The target was an N-acetyltransferase from a Flavobacteriales bacterium. The site lay mostly on its β-strands, with a helix and loops at the margins, and it mixed charged side chains with aromatic and other uncharged ones.

Target sequence: MKRGIAVILRPVMSRKANARTADLNELPLIDEEESRQFVLVIGGHRVRMEYDRTPDRIFLTHLLVPPAVEGEGVSEALTEKVLAWVESRGMKLVPYCPFVKTYLRRHTAWQRLLVKGVQI

Starting design, a 72-residue minibinder: QHANFSPEEREYKDKYGVRFAVFLAMNGGKDPEKYQNLFYAAVKEMVKKAKTEKERFKLWLEFEKEMRKIIQ

Here is the predicted structure of the unmutated complex.
């Protein structure tokens, strides 16, 4: 069922004022297993989070943001999507990436995903 | 880091240093200093031979494969 039938209304126009934020939330998270990284594609630019994993643990090692999209909330958007992905797989994580550590300190509910004993 | 690294080599040494630390932890590699020169050589190889991220990662996977043999 398309609840968006009502979206034909003026609210769609207000999305243009926040198009970038709305676009980020709707972008798919790409898991490139062959390169061990998550990717978010923004205007042809690849924002990437590298990882190593076992079946039940994922190590988030590096966040790479192209200069063209730097500072536009893309690191936060990618991080949030990755955390949701990890939870959906029943996995736990170890954040080596400094940005992810900082994010978890600010968004403490996500700390439930930390491998037992991991401090940030 | 104290080796004669170009700026590009230093970038990849720093980036892949974290990945190498995780790799050693996952594969029982005790005493990371024991493998430091092999890691530095791999970084230089990646800079010399790879033009793309995909090519660099393929070289990294080959390095991991050889390292597993050495750690065993």
């Amino acid at each position: 069922m398309k609840r968006g039938i009502a979206v034909i209304l003026r609210p769609v126009m207000s999305r243009k004022a926040n198009a970038r934020t709305a676009d980020l939330n709707e972008l798919p998270l790409i898991d490139e297993e062959e390169s061990r990284q998550f990717v978010l594609v923004i205007g042809g630019h690849r924002v990437r989070m590298e990882y190593d994993r076992t079946p039940d643990r994922i190590f988030l090692t590096h966040l790479l943001v192209p200069p063209a999209v730097e500072g536009e909330g893309v690191s936060e958007a990618l991080t949030e999507k990755v955390l949701a992905w990890v939870e959906s797989r029943g996995m736990k994580l170890v954040p080596y990436c400094p940005f992810v550590k900082t994010y978890l300190r600010r968004h403490t509910a996500w700390q439930r995903l930390l491998v037992k004993g991991v401090q940030i | 880091q104290h080796a004669n690294f170009s700026p590009e080599e230093r970038e990849y040494k720093d980036k892949y240093g974290v990945r190498f630390a995780v790799f050693l932890a996952m594969n029982g590699g005790k005493d990371p200093e024991k493998y430091q020169n092999l890691f530095y050589a791999a970084v230089k190889e990646m800079v010399k031979k790879a033009k793309t991220e995909k090519e660099r990662f393929k070289l990294w996977l080959e390095f991991e494969k050889e390292m597993r043999k050495i750690i065993q």

All structures and binding outcomes described here were predicted by computer, and none was measured.

The binder met the site with two helices. On helix 1, K15 and R19 formed salt bridges with the target's E50 and D52, while V18, V22 and M26 covered a surface that included the target's F59 and Y96. On helix 3, E53 and E64 paired with the target's R48 and R36, and F57 lay against its S35 and R36. Each trial made one edit to the template, meaning the best design so far, and the variant replaced the template only if it ranked higher.

## Trial 1: R19K

Lysine replaced the binder's R19 on helix 1. The arginine had formed a salt bridge with the target's D52 and hydrogen bonds to the backbone of its R36 and Y51. The modelled interface deteriorated sharply, and the variant could not be placed with confidence. Lysine keeps the charge but has less reach and fewer hydrogen-bond donors, a loss that this template apparently could not absorb.

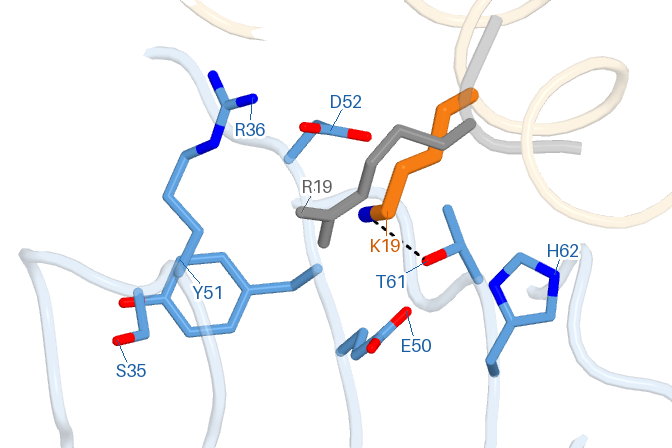
The R19K edit, with the old side chain in gray, the new one in orange and target residues including R36, Y51 and D52 in blue. Throughout, dashed lines are the polar contacts of just the one model drawn; the discussion ignores those that don't recur across predictions.

## Trial 2: E53Q

On helix 3, E53 paired with the target's R48 while lying near the similarly charged E50. Changing it to glutamine gave a poorer predicted binder, with no reliable pose. Because glutamine is about the same size but neutral, the result suggested that attraction to R48 outweighed any repulsion from E50.

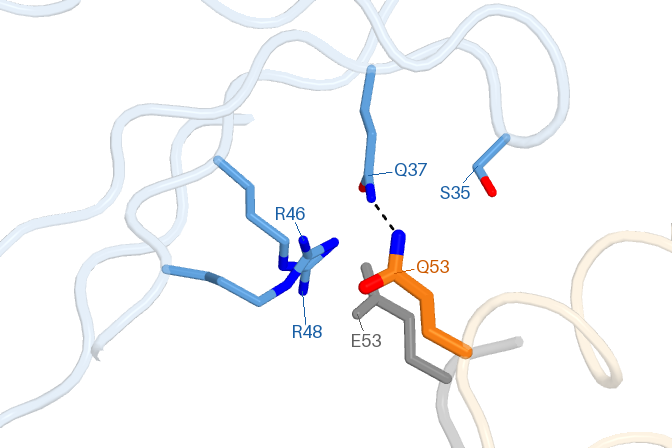
E53Q beside the target's S35, Q37, R46 and R48.

## Trial 3: L61E

L61, on helix 3, only grazed the target's E34 and R36. With glutamate in its place, the modelled interface held about level, and the template was kept. The new side chain just brushed E34, and the binder's E53 and R68 no longer sat near like charges on the target. Position 61 was probably too peripheral for its chemistry to matter much.

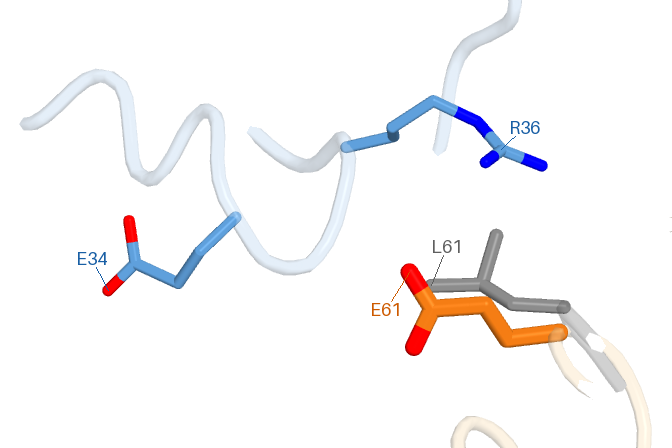
L61E with the target's E34 and R36.

## Trial 4: F57H

Histidine took the place of F57, the helix 3 residue resting against the target's S35 and R36. The modelled interface deteriorated, leaving the binder's placement uncertain. Histidine retains a flat ring, but a smaller and more polar one, which may have covered this patch less well.

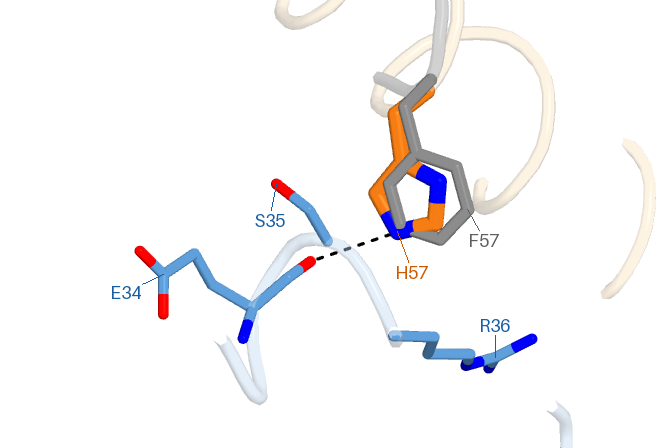
F57H next to the target's E34, S35 and R36.

## Trial 5: E64W

This edit put tryptophan at position 64 of helix 3, where glutamate had formed a salt bridge with the target's R36, close to its D52. The variant was a much poorer predicted binder, and no dependable pose emerged. Losing the charge pair was a likely cause, and the bulky ring may also have been hard to accommodate.

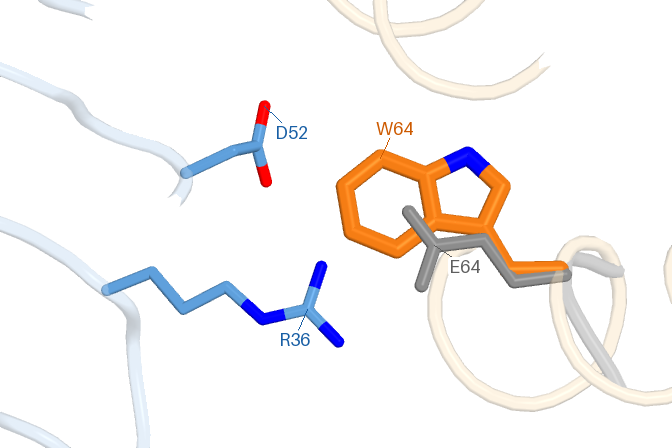
E64W laid onto the template's pose, with the target's R36 and D52.

## Trial 6: E64D

The same glutamate, partner to the target's R36, was next changed to aspartate. The modelled interface deteriorated severely, and the binder had no well-defined position. Aspartate carries the same charge on a side chain one carbon shorter, so the salt bridge seemed to depend on reach as well as charge.

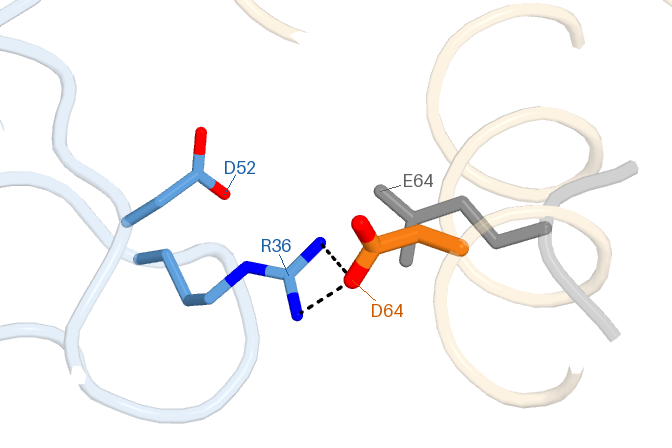
E64D near the target's R36 and D52.

## Trial 7: F57L

Leucine was substituted for F57, whose ring lay on the target's S35 and R36. The result was a far poorer predicted binder with no trustworthy pose. Hydrophobicity alone appeared insufficient here, perhaps because a short, branched side chain could not extend along the target's surface as the ring had.

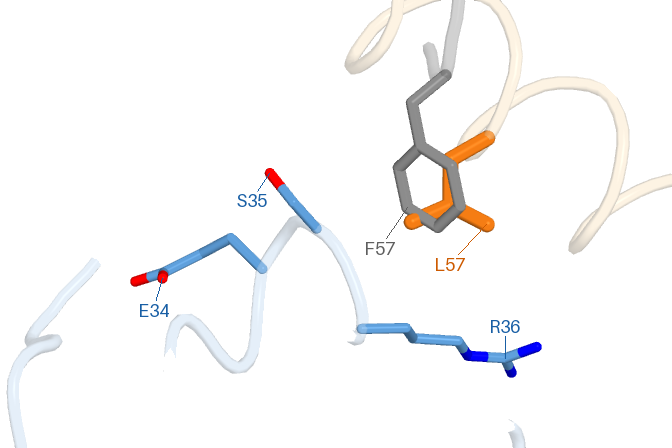
F57L with the target's E34, S35 and R36.

## Trial 8: E64I

E64, which bridged to the target's R36 near the acidic D52, became isoleucine. The modelled interface deteriorated greatly, and its geometry was left in doubt. Isoleucine cannot pair with arginine. Together with the tryptophan and aspartate variants, this pointed to a need for a negative charge held at glutamate's length.

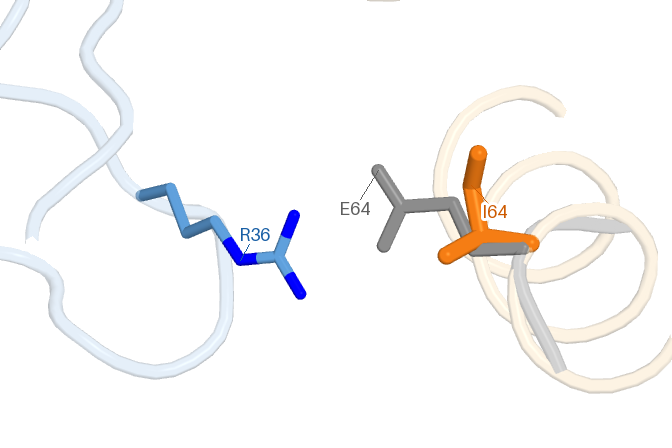
E64I laid onto the template's pose, beside the target's R36.

## Trial 9: M26I

On helix 1, M26 rested against the target's F59 and was exchanged for isoleucine. The modelled interface improved greatly, and this variant became the template. I26 kept the contact with F59 and added the target's T54, while the binder's V18 now also touched the target's H62. Isoleucine is more compact and less flexible than methionine, and it may have let the helix seat more snugly.

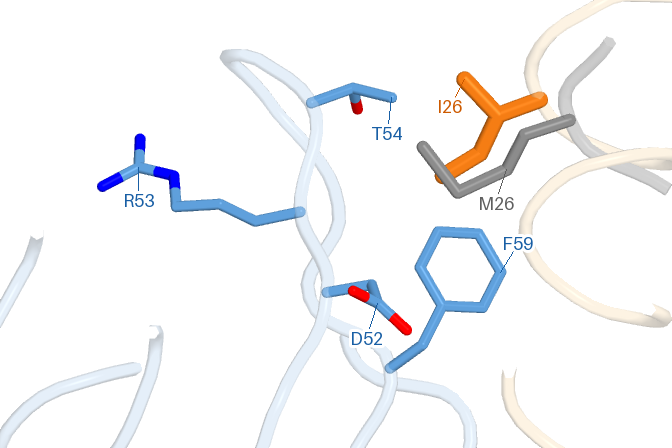
M26I among the target's D52, R53, T54 and F59.

## Trial 10: R19L

In the template carrying I26, R19 formed salt bridges with the target's E50 and D52 and a hydrogen bond to its Y51 backbone. Replacing it with leucine made a much poorer predicted binder that could not be positioned reliably. Leucine can make none of those interactions, so it probably left the target's polar groups without a partner.

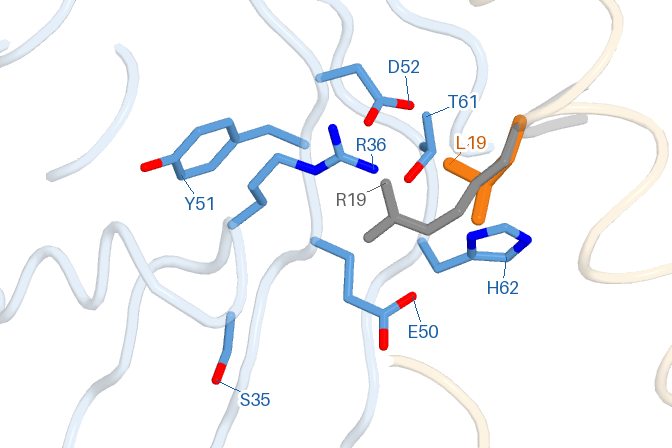
R19L laid onto the template's pose, with target residues including E50, Y51 and D52.

## Trial 11: R19N

Asparagine was then tried in place of R19, which linked the binder to the target's E50, Y51 and D52. The modelled interface deteriorated steeply, and no convincing pose was found. Asparagine can form hydrogen bonds, but it is short and neutral, and it was presumably unable to span the same groups.

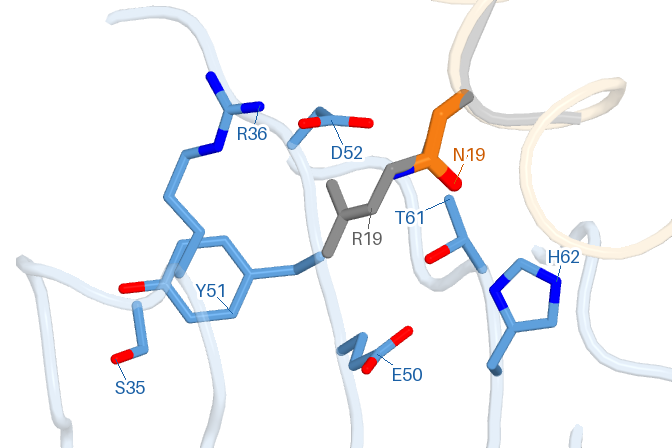
R19N laid onto the template's pose, near target residues including E50, Y51 and D52.

## Trial 12: V18L

V18 on helix 1 nestled against the target's T61, H62 and Y96. The variant with leucine there was a far poorer predicted binder, and its placement was uncertain. Both residues are hydrophobic, so shape was the likely problem: leucine is a carbon larger and branches farther from the backbone, which may have crowded a close fit.

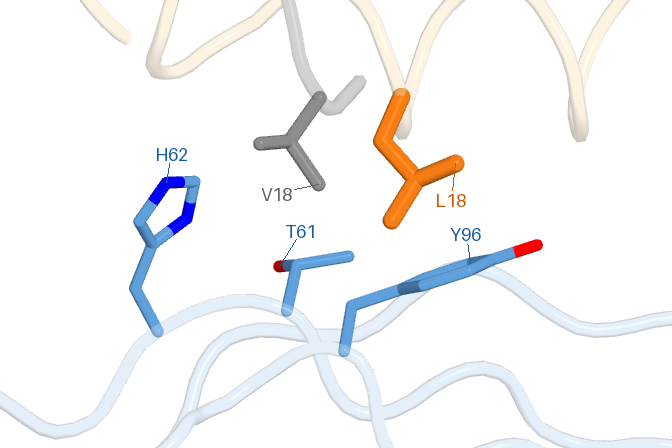
V18L with the target's T61, H62 and Y96.

## Trial 13: V18P

Proline replaced the same valine, at its contact with the target's T61, H62 and Y96. The modelled interface deteriorated heavily, with no credible pose to inspect. Proline lacks the backbone NH that hydrogen-bonds within a helix, so it may have distorted helix 1 as well as giving up valine's fit.

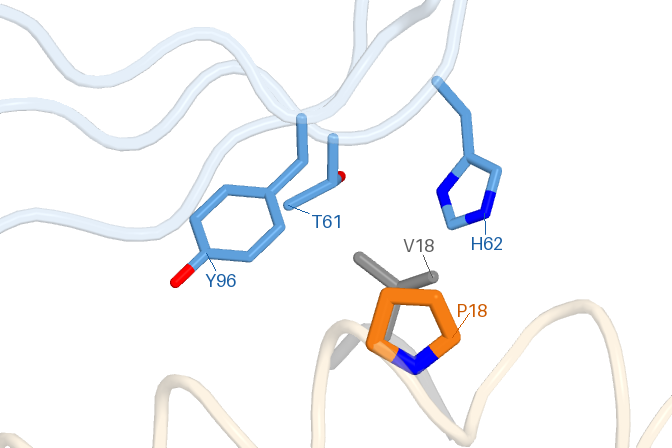
V18P laid onto the template's pose, beside the target's T61, H62 and Y96.

## Trial 14: R19H

R19, with its bonds to the target's E50, D52 and Y51 backbone, was changed to histidine. This was a poorer predicted binder. It adopted a different pose, in which H19 hydrogen-bonded to the target's D52 and R57, made a backbone hydrogen bond with R57, and lay against D52 and F59. Shorter and usually neutral, histidine probably could not reproduce arginine's network, and the alternative contacts did not seem to compensate.

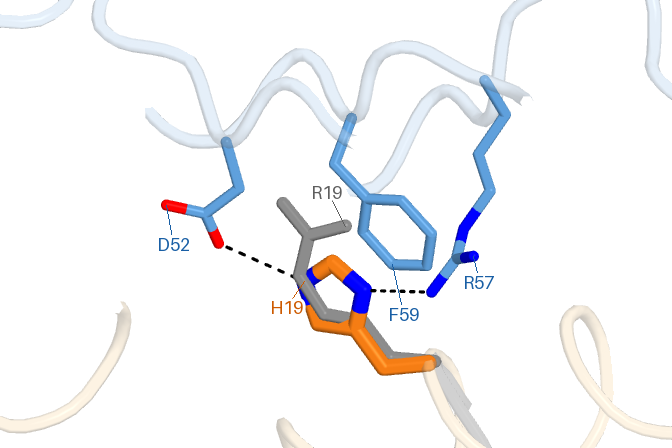
R19H with the old binder laid onto the new pose, showing the target's D52, R57 and F59.

## Trial 15: I26F

Phenylalanine was introduced at position 26, where isoleucine touched the target's T54 and F59. The modelled interface deteriorated drastically, and the binder could not be confidently docked. Although aromatic rings often pack well together, this space seemed to suit compact isoleucine, tolerate flexible methionine and leave too little room for a rigid ring.

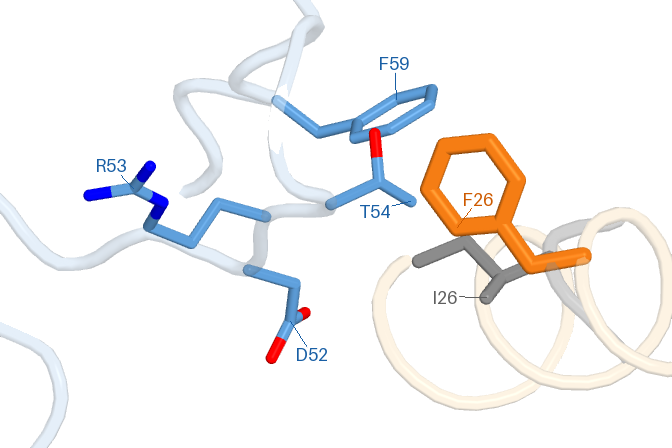
I26F laid onto the template's pose, with the target's D52, R53, T54 and F59.

## Trial 16: K15H

On helix 1, K15 formed a salt bridge with the target's E50, lay near its positive R48, and met its H62 through packing and a backbone hydrogen bond. Histidine here made a better predicted binder, which became the template and carried I26 forward. H15 hydrogen-bonded to E50, preserved both interactions with H62 and also touched the target's L64. The added packing and reduced repulsion from R48 plausibly outweighed the lost salt bridge.

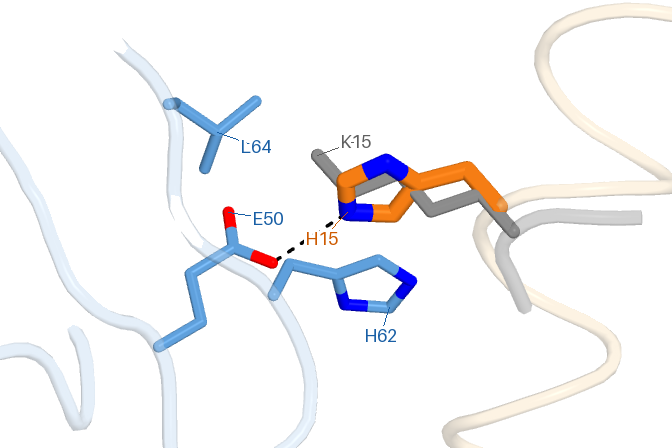
K15H beside the target's E50, H62 and L64.

## Trial 17: F57K

In the template with H15 and I26, lysine replaced F57, which still lay on the target's S35 and R36. The modelled interface deteriorated. K57 kept the S35 contact and formed a salt bridge with the target's E50, but it lost the packing against R36 and came near the positive R48. Elsewhere, the binder's R19 gained contact with the target's T61 and H62, and the binder's E53 was no longer close to E50. The new charge pair apparently did not repay the loss of the ring and the added repulsion.

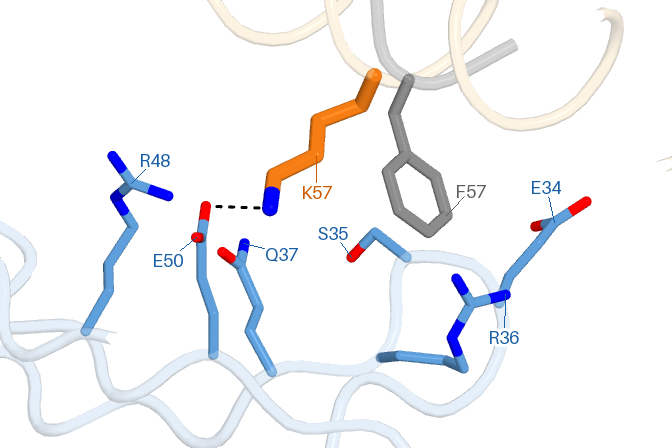
F57K among target residues including S35, R36, R48 and E50.

## Trial 18: R19K

Lysine was tried again at position 19, where arginine now engaged the target's E50, D52 and Y51 backbone. This time the variant was about as good a predicted binder as the template, which was retained. K19 lost the bridge to E50 but kept D52 and Y51, hydrogen-bonded to the target's T61, and leaned on T61 and H62. The contrast with trial 1 suggested that H15 and I26, singly or together, supported the interface enough to accept lysine. An edit's effect can depend on the design that receives it.

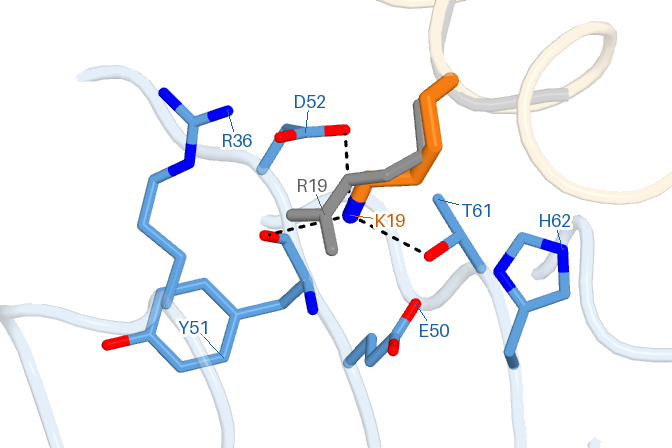
R19K with target residues including E50, Y51, D52, T61 and H62.

## Trial 19: S6T

S6, in a binder loop with no consistent target contact, was changed to threonine. The modelled interface was essentially unchanged in quality, so the template stayed. T6 likewise made no lasting contact, which probably explained the neutral result. A hydrogen bond appeared between the binder's E53 and the target's Q37, with no evident link to the edit.

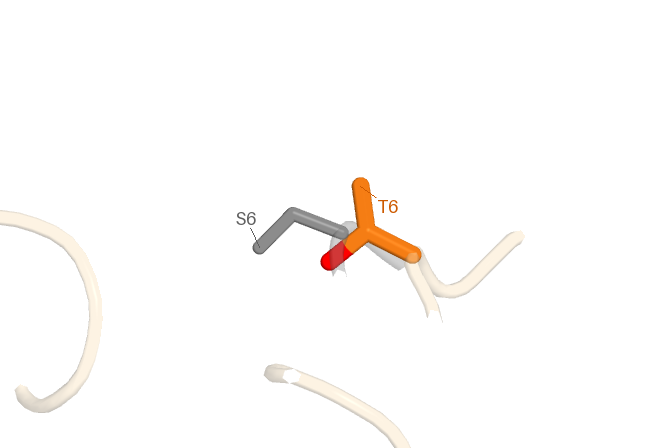
S6T, with no target residue close enough to be drawn.

## The resulting design

The best design overall was the variant from trial 16, carrying M26I and K15H. It was a far better predicted binder than the start, and its interface was modelled with confidence.

Final sequence: QHANFSPEEREYKDHYGVRFAVFLAINGGKDPEKYQNLFYAAVKEMVKKAKTEKERFKLWLEFEKEMRKIIQ

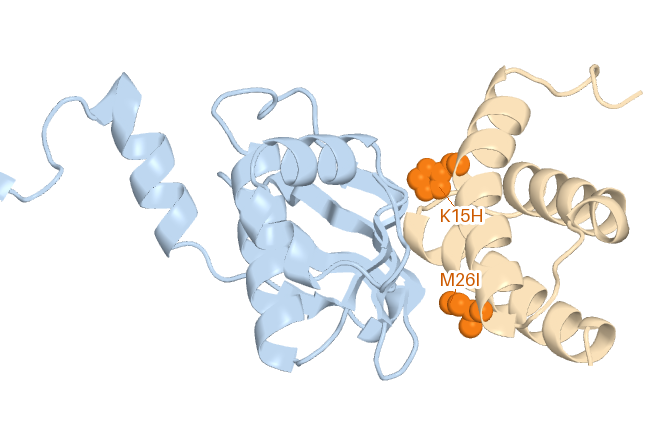
The whole final complex, with the target in pale blue, the binder in pale orange and the side chains changed by K15H and M26I as orange spheres.

On the binder's helix 1, the predictions favored compact, β-branched hydrophobic residues: valine at 18 against the target's T61, H62 and Y96, and isoleucine at 26 against its T54 and F59. V22 packed between them but was never varied. Position 15 did better with histidine than lysine, keeping a bond to the target's E50 while reaching its L64. Position 19 called for a long, positive side chain directed at the target's D52 and Y51 backbone. Arginine was the safer choice, since lysine matched it only in the improved template.

On helix 3, the predictions favored glutamates at 53 and 64, facing the target's R48 and R36, and phenylalanine at 57 across its S35 and R36. The edits at binder positions 6 and 61 made little difference. The changes to avoid, by these predictions, were leucine or proline at 18, a bulky ring at 26, short or neutral residues at 19, giving up phenylalanine at 57, removing either glutamate's charge, and shortening the glutamate at 64.